Mutating a Minibinder Against a DUF4881 Domain

The target is a DUF4881 domain-containing protein from Bryobacterales.

Target sequence: MGTMKAGRLYLLAAAWGMVLAGCSGFGRVEQGQVIAYDRARGLVTIIADSNYKDPANPRFDVLPPITLRVPRNRAEMGPEPEAGRLLALNWRVGEAVVFDPATESLRRIPIAVMDVQLNVARDDVRLRGRAFPVVDRASATVTVLLPRQRAIVTFRPPEECFGWPEDTWKVGDEIRYYYKDPSQALRLMNVSKTELGGTKS

Starting minibinder sequence: MSKEEKIAKKAFKKLFKFLKKNKKALKKFVKSQGKDPKTITKEEFKNVLMDYILLFNDEGAKFLDNEEFMDSLTSLVQEKLIK

Folding the sequences together gives this model.
């Protein structure tokens, strides 16, 4: 009598253990700005947004960067992300924050703000036929698009900045992804390139 | 019923309520992805719904790799909310 009940309890415990191993718990979500995308290897690197619940005021300040593999099935992935290095621009105090890949750190750059255009929607006529950033060496200015702030900003950075890559001044695409293993996205959305049905996030 | 099953059942009801409350936004999202809510297949709708949940409901996103949960939710939402 006792051996038959003990055998059934062991089988139930083993089956329960297999369920736990096969269901590794709930996944998680992360969101951030893409600072690098290696299409050939399927690797994307982000700076996480520590303030993602406020879409107008992202904070790309979480280091070190997170590198993850995109979903193996491309149906689980939206449009491929475009990388950038411009993490913040405060035109009221005249400061830009950029990612420096050589040191994997943030650089704070004093800028002289020359123009700010506000209320720039995703479909704004001011964006048609234009590519950002615009680096104008003759006037020593840079013009950037800040999609989350819905702004176009023209500024003069320090002279040495004109030797830097142009993507220094680009806001990279934001991605949002679902994962269990932090190094492997199971599903990934390009937030920057996703139409949201006429409703802003 | 196990603790995990109770959590999943509660989450399922809460997520369906969220989707019902946001039915118009969900239909607009389906259209924005190039699909017609009236003719979208179940498989196509599952993918669109998973993206919608990933974008707009952090608690629901925890269940994106649970096939039974997502298949059941997809069927119910398609039947009751968008067709």

All structures and binding outcomes described here are computed predictions, and none has been measured in the laboratory.

1. The first candidate carries L54A and K62S. The modelled interface deteriorates sharply, so the starting design remains the template. In that template, binder Leu54, in the second helix, lies against the target's strand residues Val29, Arg176, Tyr177, Tyr178, Arg187 and Met189, and its backbone hydrogen-bonds to Arg176. Binder Lys62, in the third helix, rests on target Phe26 and makes a backbone hydrogen bond to Tyr178. With both side chains shortened, the calculation finds no reliable placement for the binder. Alanine probably cannot fill the space that leucine occupies, although the paired mutations cannot be judged separately.

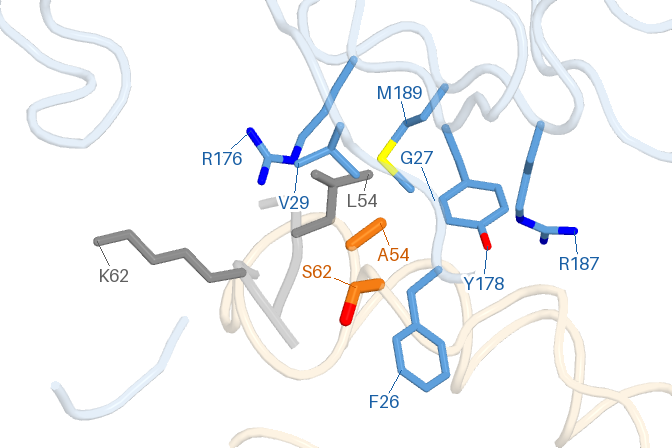
The L54A and K62S sites near target Phe26, Val29, Arg176, Tyr178, Arg187 and Met189, with old side chains in gray, new ones in orange and target residues in blue. Only one of the repeated predictions is pictured each time, with dashes for its possible hydrogen bonds; the text follows the consensus of the predictions, so the two can differ.

2. The mutation E4Q removes a negative charge from the binder's first helix. The modelled interface is about as good as before, and the template is retained. Neither glutamate nor glutamine has a lasting contact with the target here, which may be why the charge matters little. The binder shifts and its Phe56 leaves target Leu196, at no evident cost.

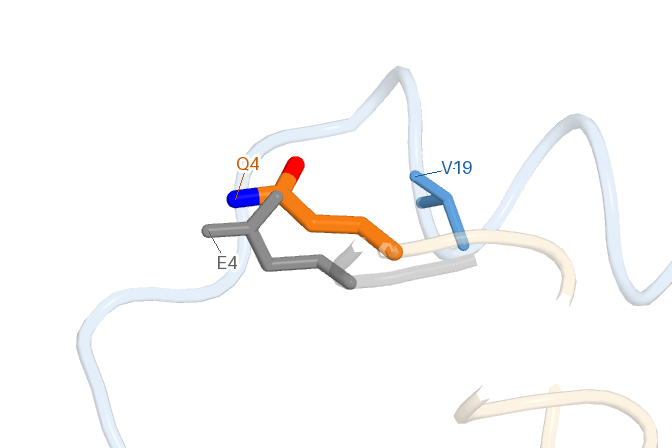
E4Q near target Val19, with the old binder superimposed on the new pose.

3. This candidate introduces K28T, also in the first helix. The calculation shows no real preference, and the mutation is not kept. Binder Lys28 lies against Gly197 in the target's C-terminal loop, whereas the shorter threonine only grazes it. As the pose adjusts, binder Leu55 replaces Phe56 against target Leu196. The lysine's contact appears dispensable.

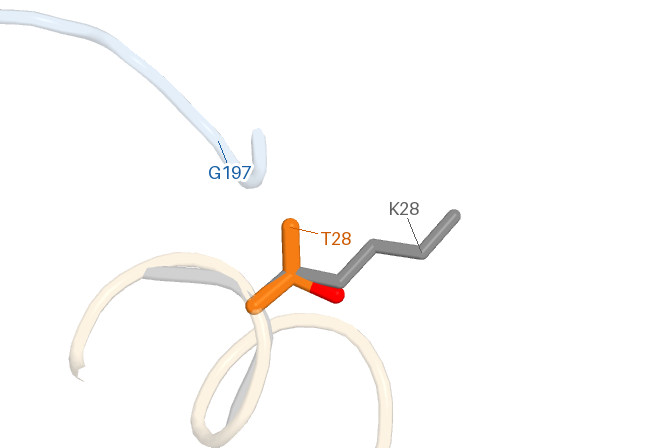
K28T beside target Gly197, with the old binder overlaid on the new pose.

4. The mutations D51N and K62Q each replace a charged side chain with a neutral amide. The modelled interface improves, and this candidate becomes the template. In the second helix, binder Asp51 forms a salt bridge with target Arg187; asparagine makes a hydrogen bond instead and preserves the contact with Met189. Binder Gln62 still rests on target Phe26 but lacks the backbone hydrogen bond to Tyr178. The binder also moves: its Asn47 trades a backbone hydrogen bond to target Arg187 for a bond to the backbone of Ala75, and its Ser32 loses a bond to the backbone of target Glu195. Amides can keep polar contacts while costing less to remove from water than charged groups, a possible source of the gain, but neither mutation can be credited alone.

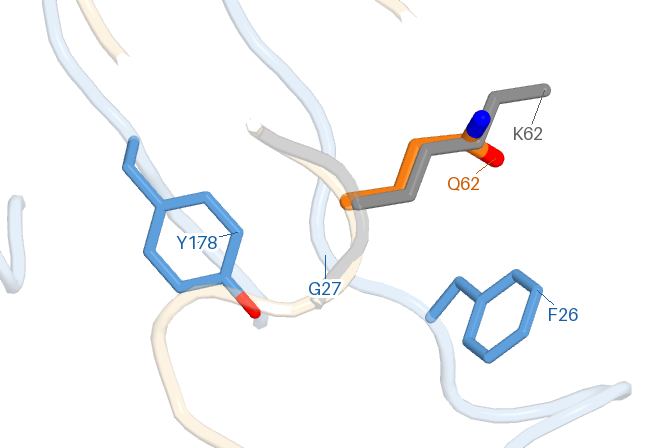
K62Q with target Phe26, Gly27 and Tyr178, the old binder superimposed on the new pose.

5. The mutation N22P places proline in the first helix. It is disfavored by the calculation and is discarded. In the template, binder Asn22 contacts Thr199 and Lys200 of the target's C-terminal loop and hydrogen-bonds to the Lys200 backbone. Proline sustains none of this, and because it lacks a backbone amide hydrogen, it may also distort the helix. In the shifted pose, binder Phe29 and Tyr52 meet target Leu196 and binder Leu55 meets Val191, evidently without making up the loss.

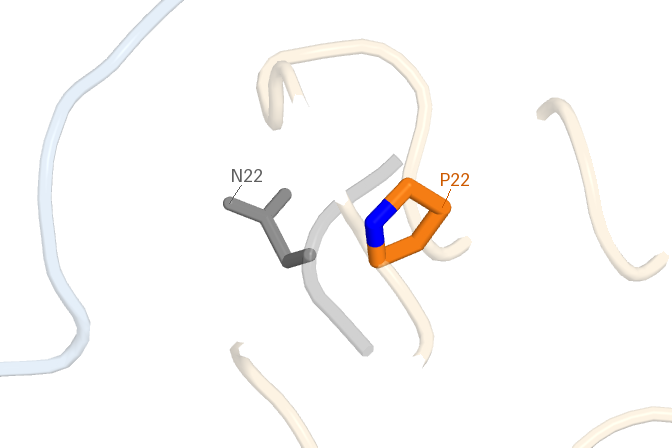
N22P, with the old binder overlaid on the new pose and no target residue near enough to draw.

6. This candidate combines A8L and N51W. The modelled interface deteriorates greatly, and the template stands. Binder Ala8, in the first helix, touches target Trp16, while leucine meets Met18 instead. Binder Trp51 spreads across target Glu76, Met77, Arg187, Leu188 and Met189 but gives up asparagine's hydrogen bond to Arg187. The displaced binder gains contacts at target Phe26 and Gly27, yet its Phe29 leaves Thr194, its Asn47 leaves the Ala75 backbone and its Leu54 no longer lies against Arg176. The large indole ring may pry the second helix from its seat, though A8L could share the responsibility.

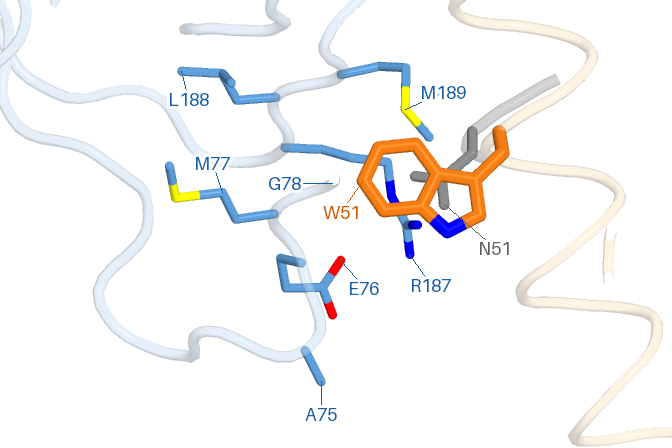
N51W among target Ala75, Glu76, Met77, Arg187, Leu188 and Met189.

7. The mutations F18W and A61V enlarge side chains in the first and third helices. The calculation disfavors the pair, and neither is carried forward. Binder Phe18 rests on target Thr199, but tryptophan finds no stable partner. Binder Ala61 only brushes target Val29 and Tyr178, and valine presses more fully against both. The first helix picks up contacts with target Ala13, Gly17 and Ala21, while binder Leu54 loses its packing against Arg176 and Tyr178 and binder Phe63 leaves Phe26. Valine may crowd the surface that Leu54 needs, or the lost Thr199 contact may be the greater cost.

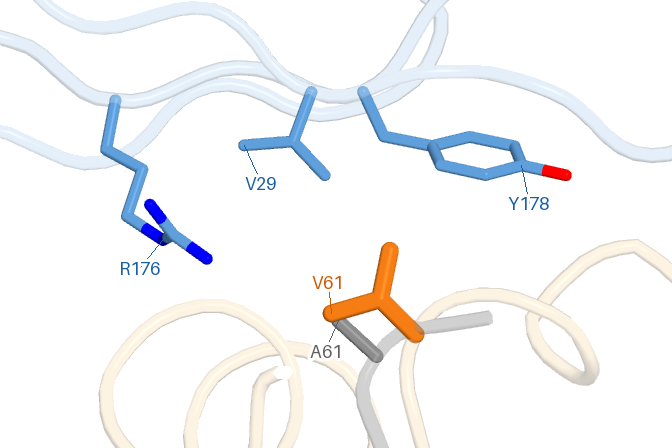
A61V beside target Val29, Arg176 and Tyr178.

8. The mutation K9R exchanges one positive side chain for another in the first helix. The modelled interface is essentially unchanged, as is the template. Binder Lys9 has only a glancing contact with target Trp16, and arginine has no persistent one. Although arginine can stack on aromatic rings, it shows no such benefit here.

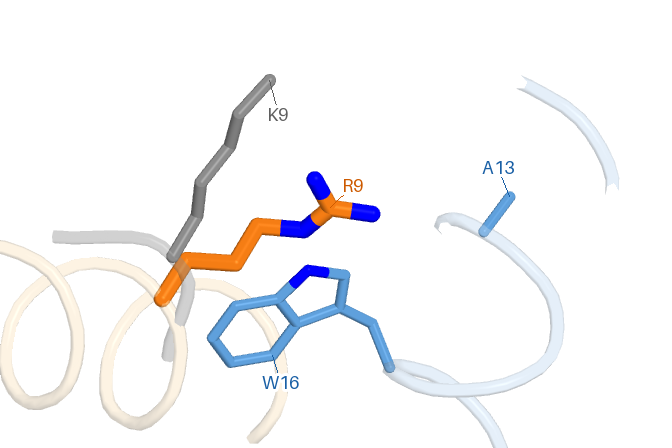
K9R near target Ala13 and Trp16.

9. This candidate carries F12I, in the first helix. It is neither favored nor disfavored by the calculation and is set aside. Binder Phe12 lies against Trp16 on the target's N-terminal helix; isoleucine scarcely reaches it, and the pose shifts. Close aromatic packing at this site therefore seems to contribute little.

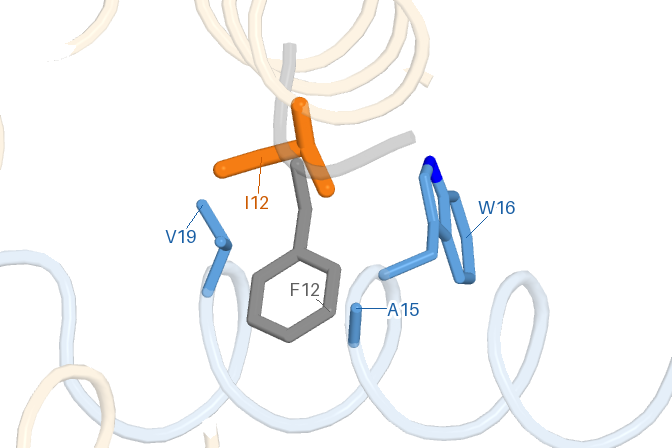
F12I near target Ala15, Trp16 and Val19, with the old binder superimposed on the new pose.

10. The mutations D65L and E68D alter the loop after the third helix and the fourth helix, respectively. The modelled interface deteriorates markedly, so both are dropped. Binder Asp65 lies against target Tyr178 and Lys180, hydrogen-bonding to the first and forming a salt bridge with the second. Leucine touches these along with Gly25 and Leu186, and its backbone bonds to Tyr178, but it has no charge to pair with Lys180. Binder Leu54 also loses packing against target Arg176 and Met189. Binder position 68 goes from no lasting contact to a faint one with target Ala14, so the lost carboxylate at position 65 is the likelier cause.

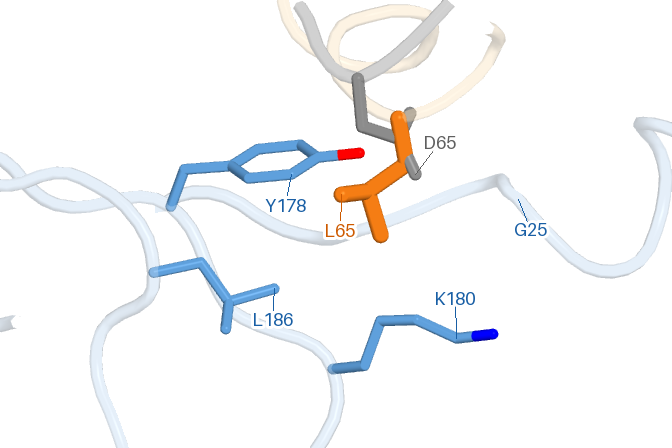
D65L with target Gly25, Tyr178, Lys180 and Leu186.

11. The mutation L64A shortens the neighboring loop residue. It is strongly disfavored by the calculation, and the template keeps its leucine. Both leucine and alanine contact target Tyr178, so the contacts alone do not explain the result. Leucine may cover the aromatic ring more fully, or hold the binder's loop in a shape that presents Asp65 to the target.

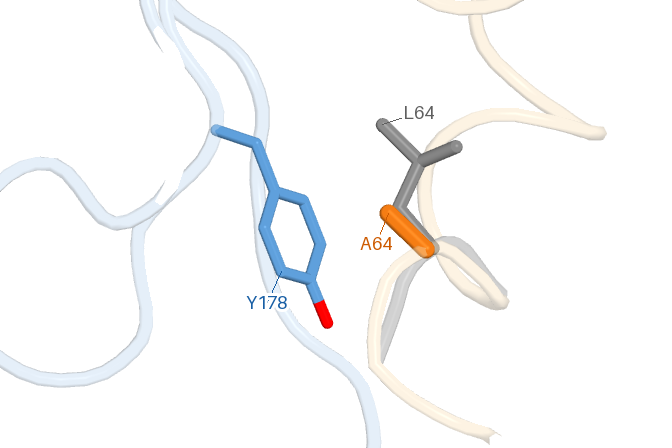
L64A beside target Tyr178.

12. This candidate pairs Y52L with N66R. The modelled interface deteriorates, and the pair is not adopted. Binder Tyr52, in the second helix, contacts and hydrogen-bonds to target Thr199; leucine, with no hydroxyl group, loses this attachment and merely skims Leu196. In the binder's loop, Asn66 lightly touches target Val19, whereas arginine reaches Leu20, Cys23 and Phe26 and brings its positive charge close to Lys180. The lost hydrogen bond, charge repulsion or both may outweigh the added packing, which in the shifted pose includes binder Phe29 on target Leu196 and binder Leu55 on Thr194.

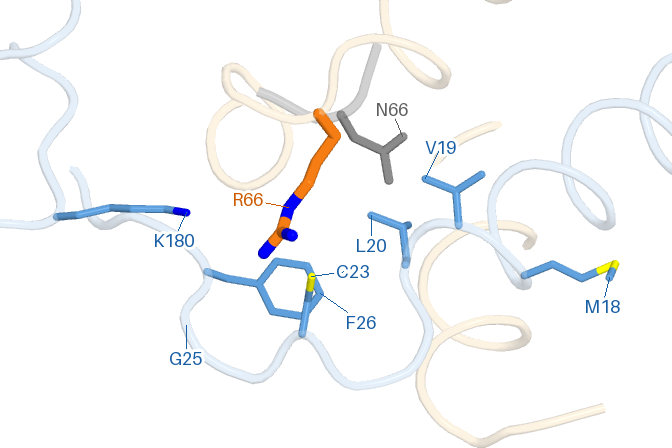
N66R among target Val19, Leu20, Cys23, Phe26 and Lys180.

13. The mutations F12L and F18H replace both of these first-helix phenylalanines. The calculation disfavors this candidate, leaving the template in place. Binder Leu12 keeps the contact with target Trp16 and adds Ala15, but binder His18 only grazes target Thr199 and Lys200. The binder shifts, bringing its Phe16 onto target Leu12 and its Ser72 onto Met18. Since isoleucine is tolerated at position 12, suspicion falls on position 18, where histidine and tryptophan both weaken the Thr199 contact. Neither is tested alone, however.

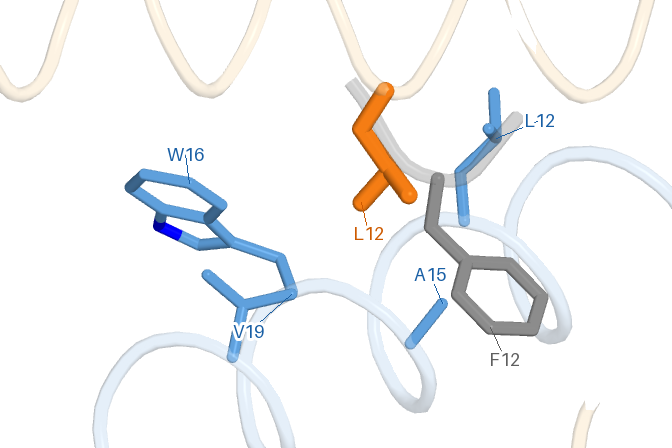
F12L near target Leu12, Ala15, Trp16 and Val19, with the old binder overlaid on the new pose.

14. The mutation F56N puts a small polar side chain in the second helix. It is favored by the calculation, and the candidate becomes the new template, with D51N and K62Q retained. Binder Phe56 touches target Leu196 and Thr199, while asparagine keeps only Thr199. In the adjusted pose, binder Leu55 takes up Leu196, binder Glu5 meets target Leu20, and binder Gln62 forms a backbone-to-backbone hydrogen bond with target Gly27. Removing the ring may let the target's C-terminal loop settle more comfortably against the binder. The transfer of Leu196 to Leu55 is unlikely to be the whole explanation, since it also accompanies K28T without benefit.

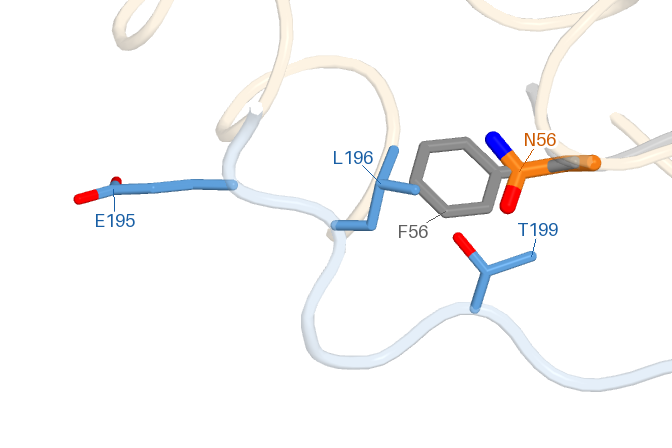
F56N beside target Glu195, Leu196 and Thr199.

15. This candidate introduces V77A in the fourth helix. The modelled interface holds about level, and the template is kept. Neither valine nor alanine maintains contact with the target. The backbone hydrogen bond between binder Gln62 and target Gly27 disappears without an apparent penalty, suggesting that it is not essential.

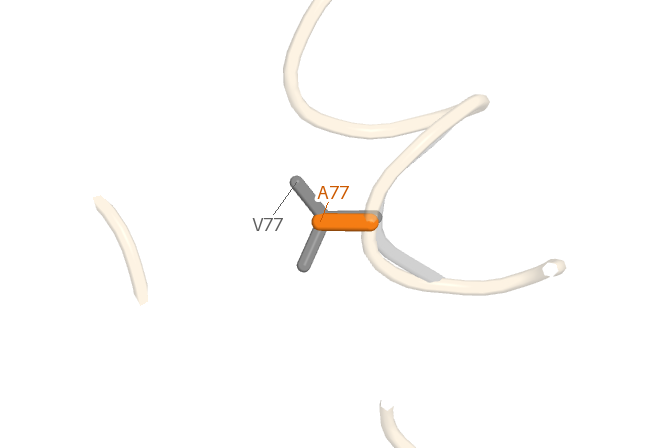
The V77A site, with no target residue close enough to be shown.

16. The mutation F69L removes an aromatic ring from the fourth helix. The calculation is largely indifferent, and phenylalanine stays. Binder Phe69 lies against target Val19, a contact that leucine does not sustain. As with F12I, loosening a contact with the target's N-terminal helix appears to cost little.

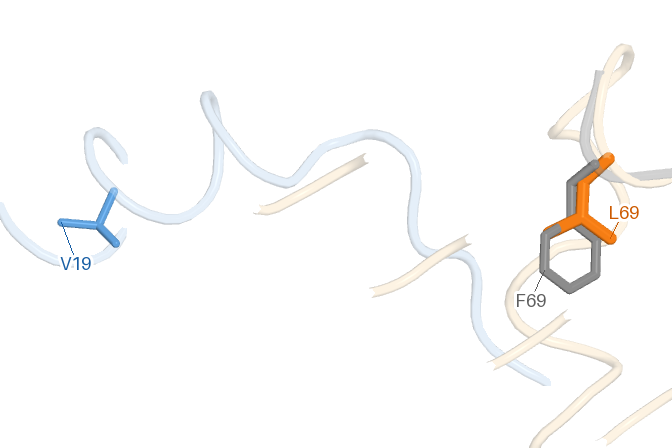
F69L near target Val19.

17. The mutations A11G and M50A trim side chains in the first and second helices. The modelled interface neither improves nor deteriorates appreciably, so the template is unchanged. Binder position 11 has no regular target partner as either alanine or glycine. At binder position 50, alanine still touches target Arg187, suggesting that methionine's length is unnecessary. Binder Ala8 loses its contact with target Val19 to little effect.

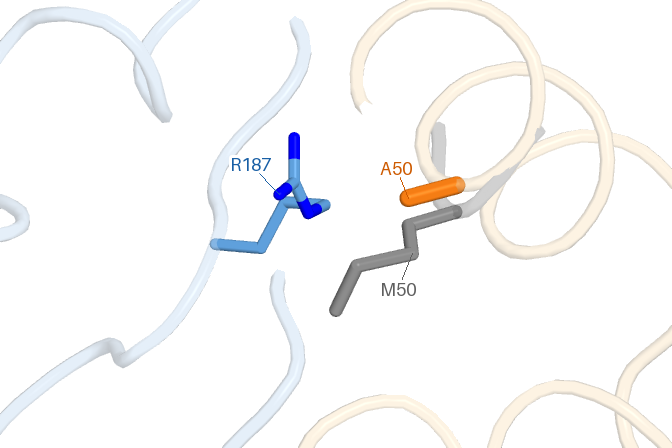
M50A beside target Arg187.

The best design is candidate 14, which carries D51N, F56N and K62Q. The calculation favors it strongly over the starting design and predicts its interface with confidence.

Final minibinder sequence: MSKEEKIAKKAFKKLFKFLKKNKKALKKFVKSQGKDPKTITKEEFKNVLMNYILLNNDEGAQFLDNEEFMDSLTSLVQEKLIK

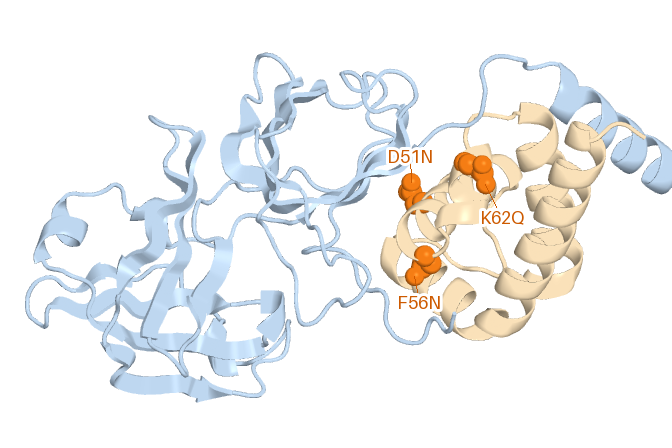
The final complex, with the target in pale blue, the binder in pale orange and the side chains that differ from the start as orange spheres.

The predictions favor a binder that sits closely on the target's strands around Arg176, Tyr178, Arg187 and Met189. Leucine at binder position 54 appears central to this fit, and leucine at 64, against Tyr178, has the clearest support from a single mutation. Polar partners surround these hydrophobic contacts: binder Asp65 pairs with target Lys180 and Tyr178, binder Asp58 with target Arg176 and Tyr52, and binder Asn51 with target Arg187. Neutral amides at 51 and 62 are favored as a pair. Along the target's C-terminal loop, the preferred arrangement has binder Phe18, Asn22 and Tyr52 around Thr199, Leu55 against Leu196, and asparagine rather than phenylalanine at 56.

The predictions argue against alanine at binder position 64 and proline at 22. With less certainty, because the mutations come in pairs, they also discourage shrinking Leu54, adding bulk at 51 or 61, replacing Phe18, removing the polar groups of Tyr52 or Asp65, and placing a positive charge near target Lys180. Extra contacts, particularly with the target's N-terminal helix, are not expected to compensate for disturbing the strand contacts.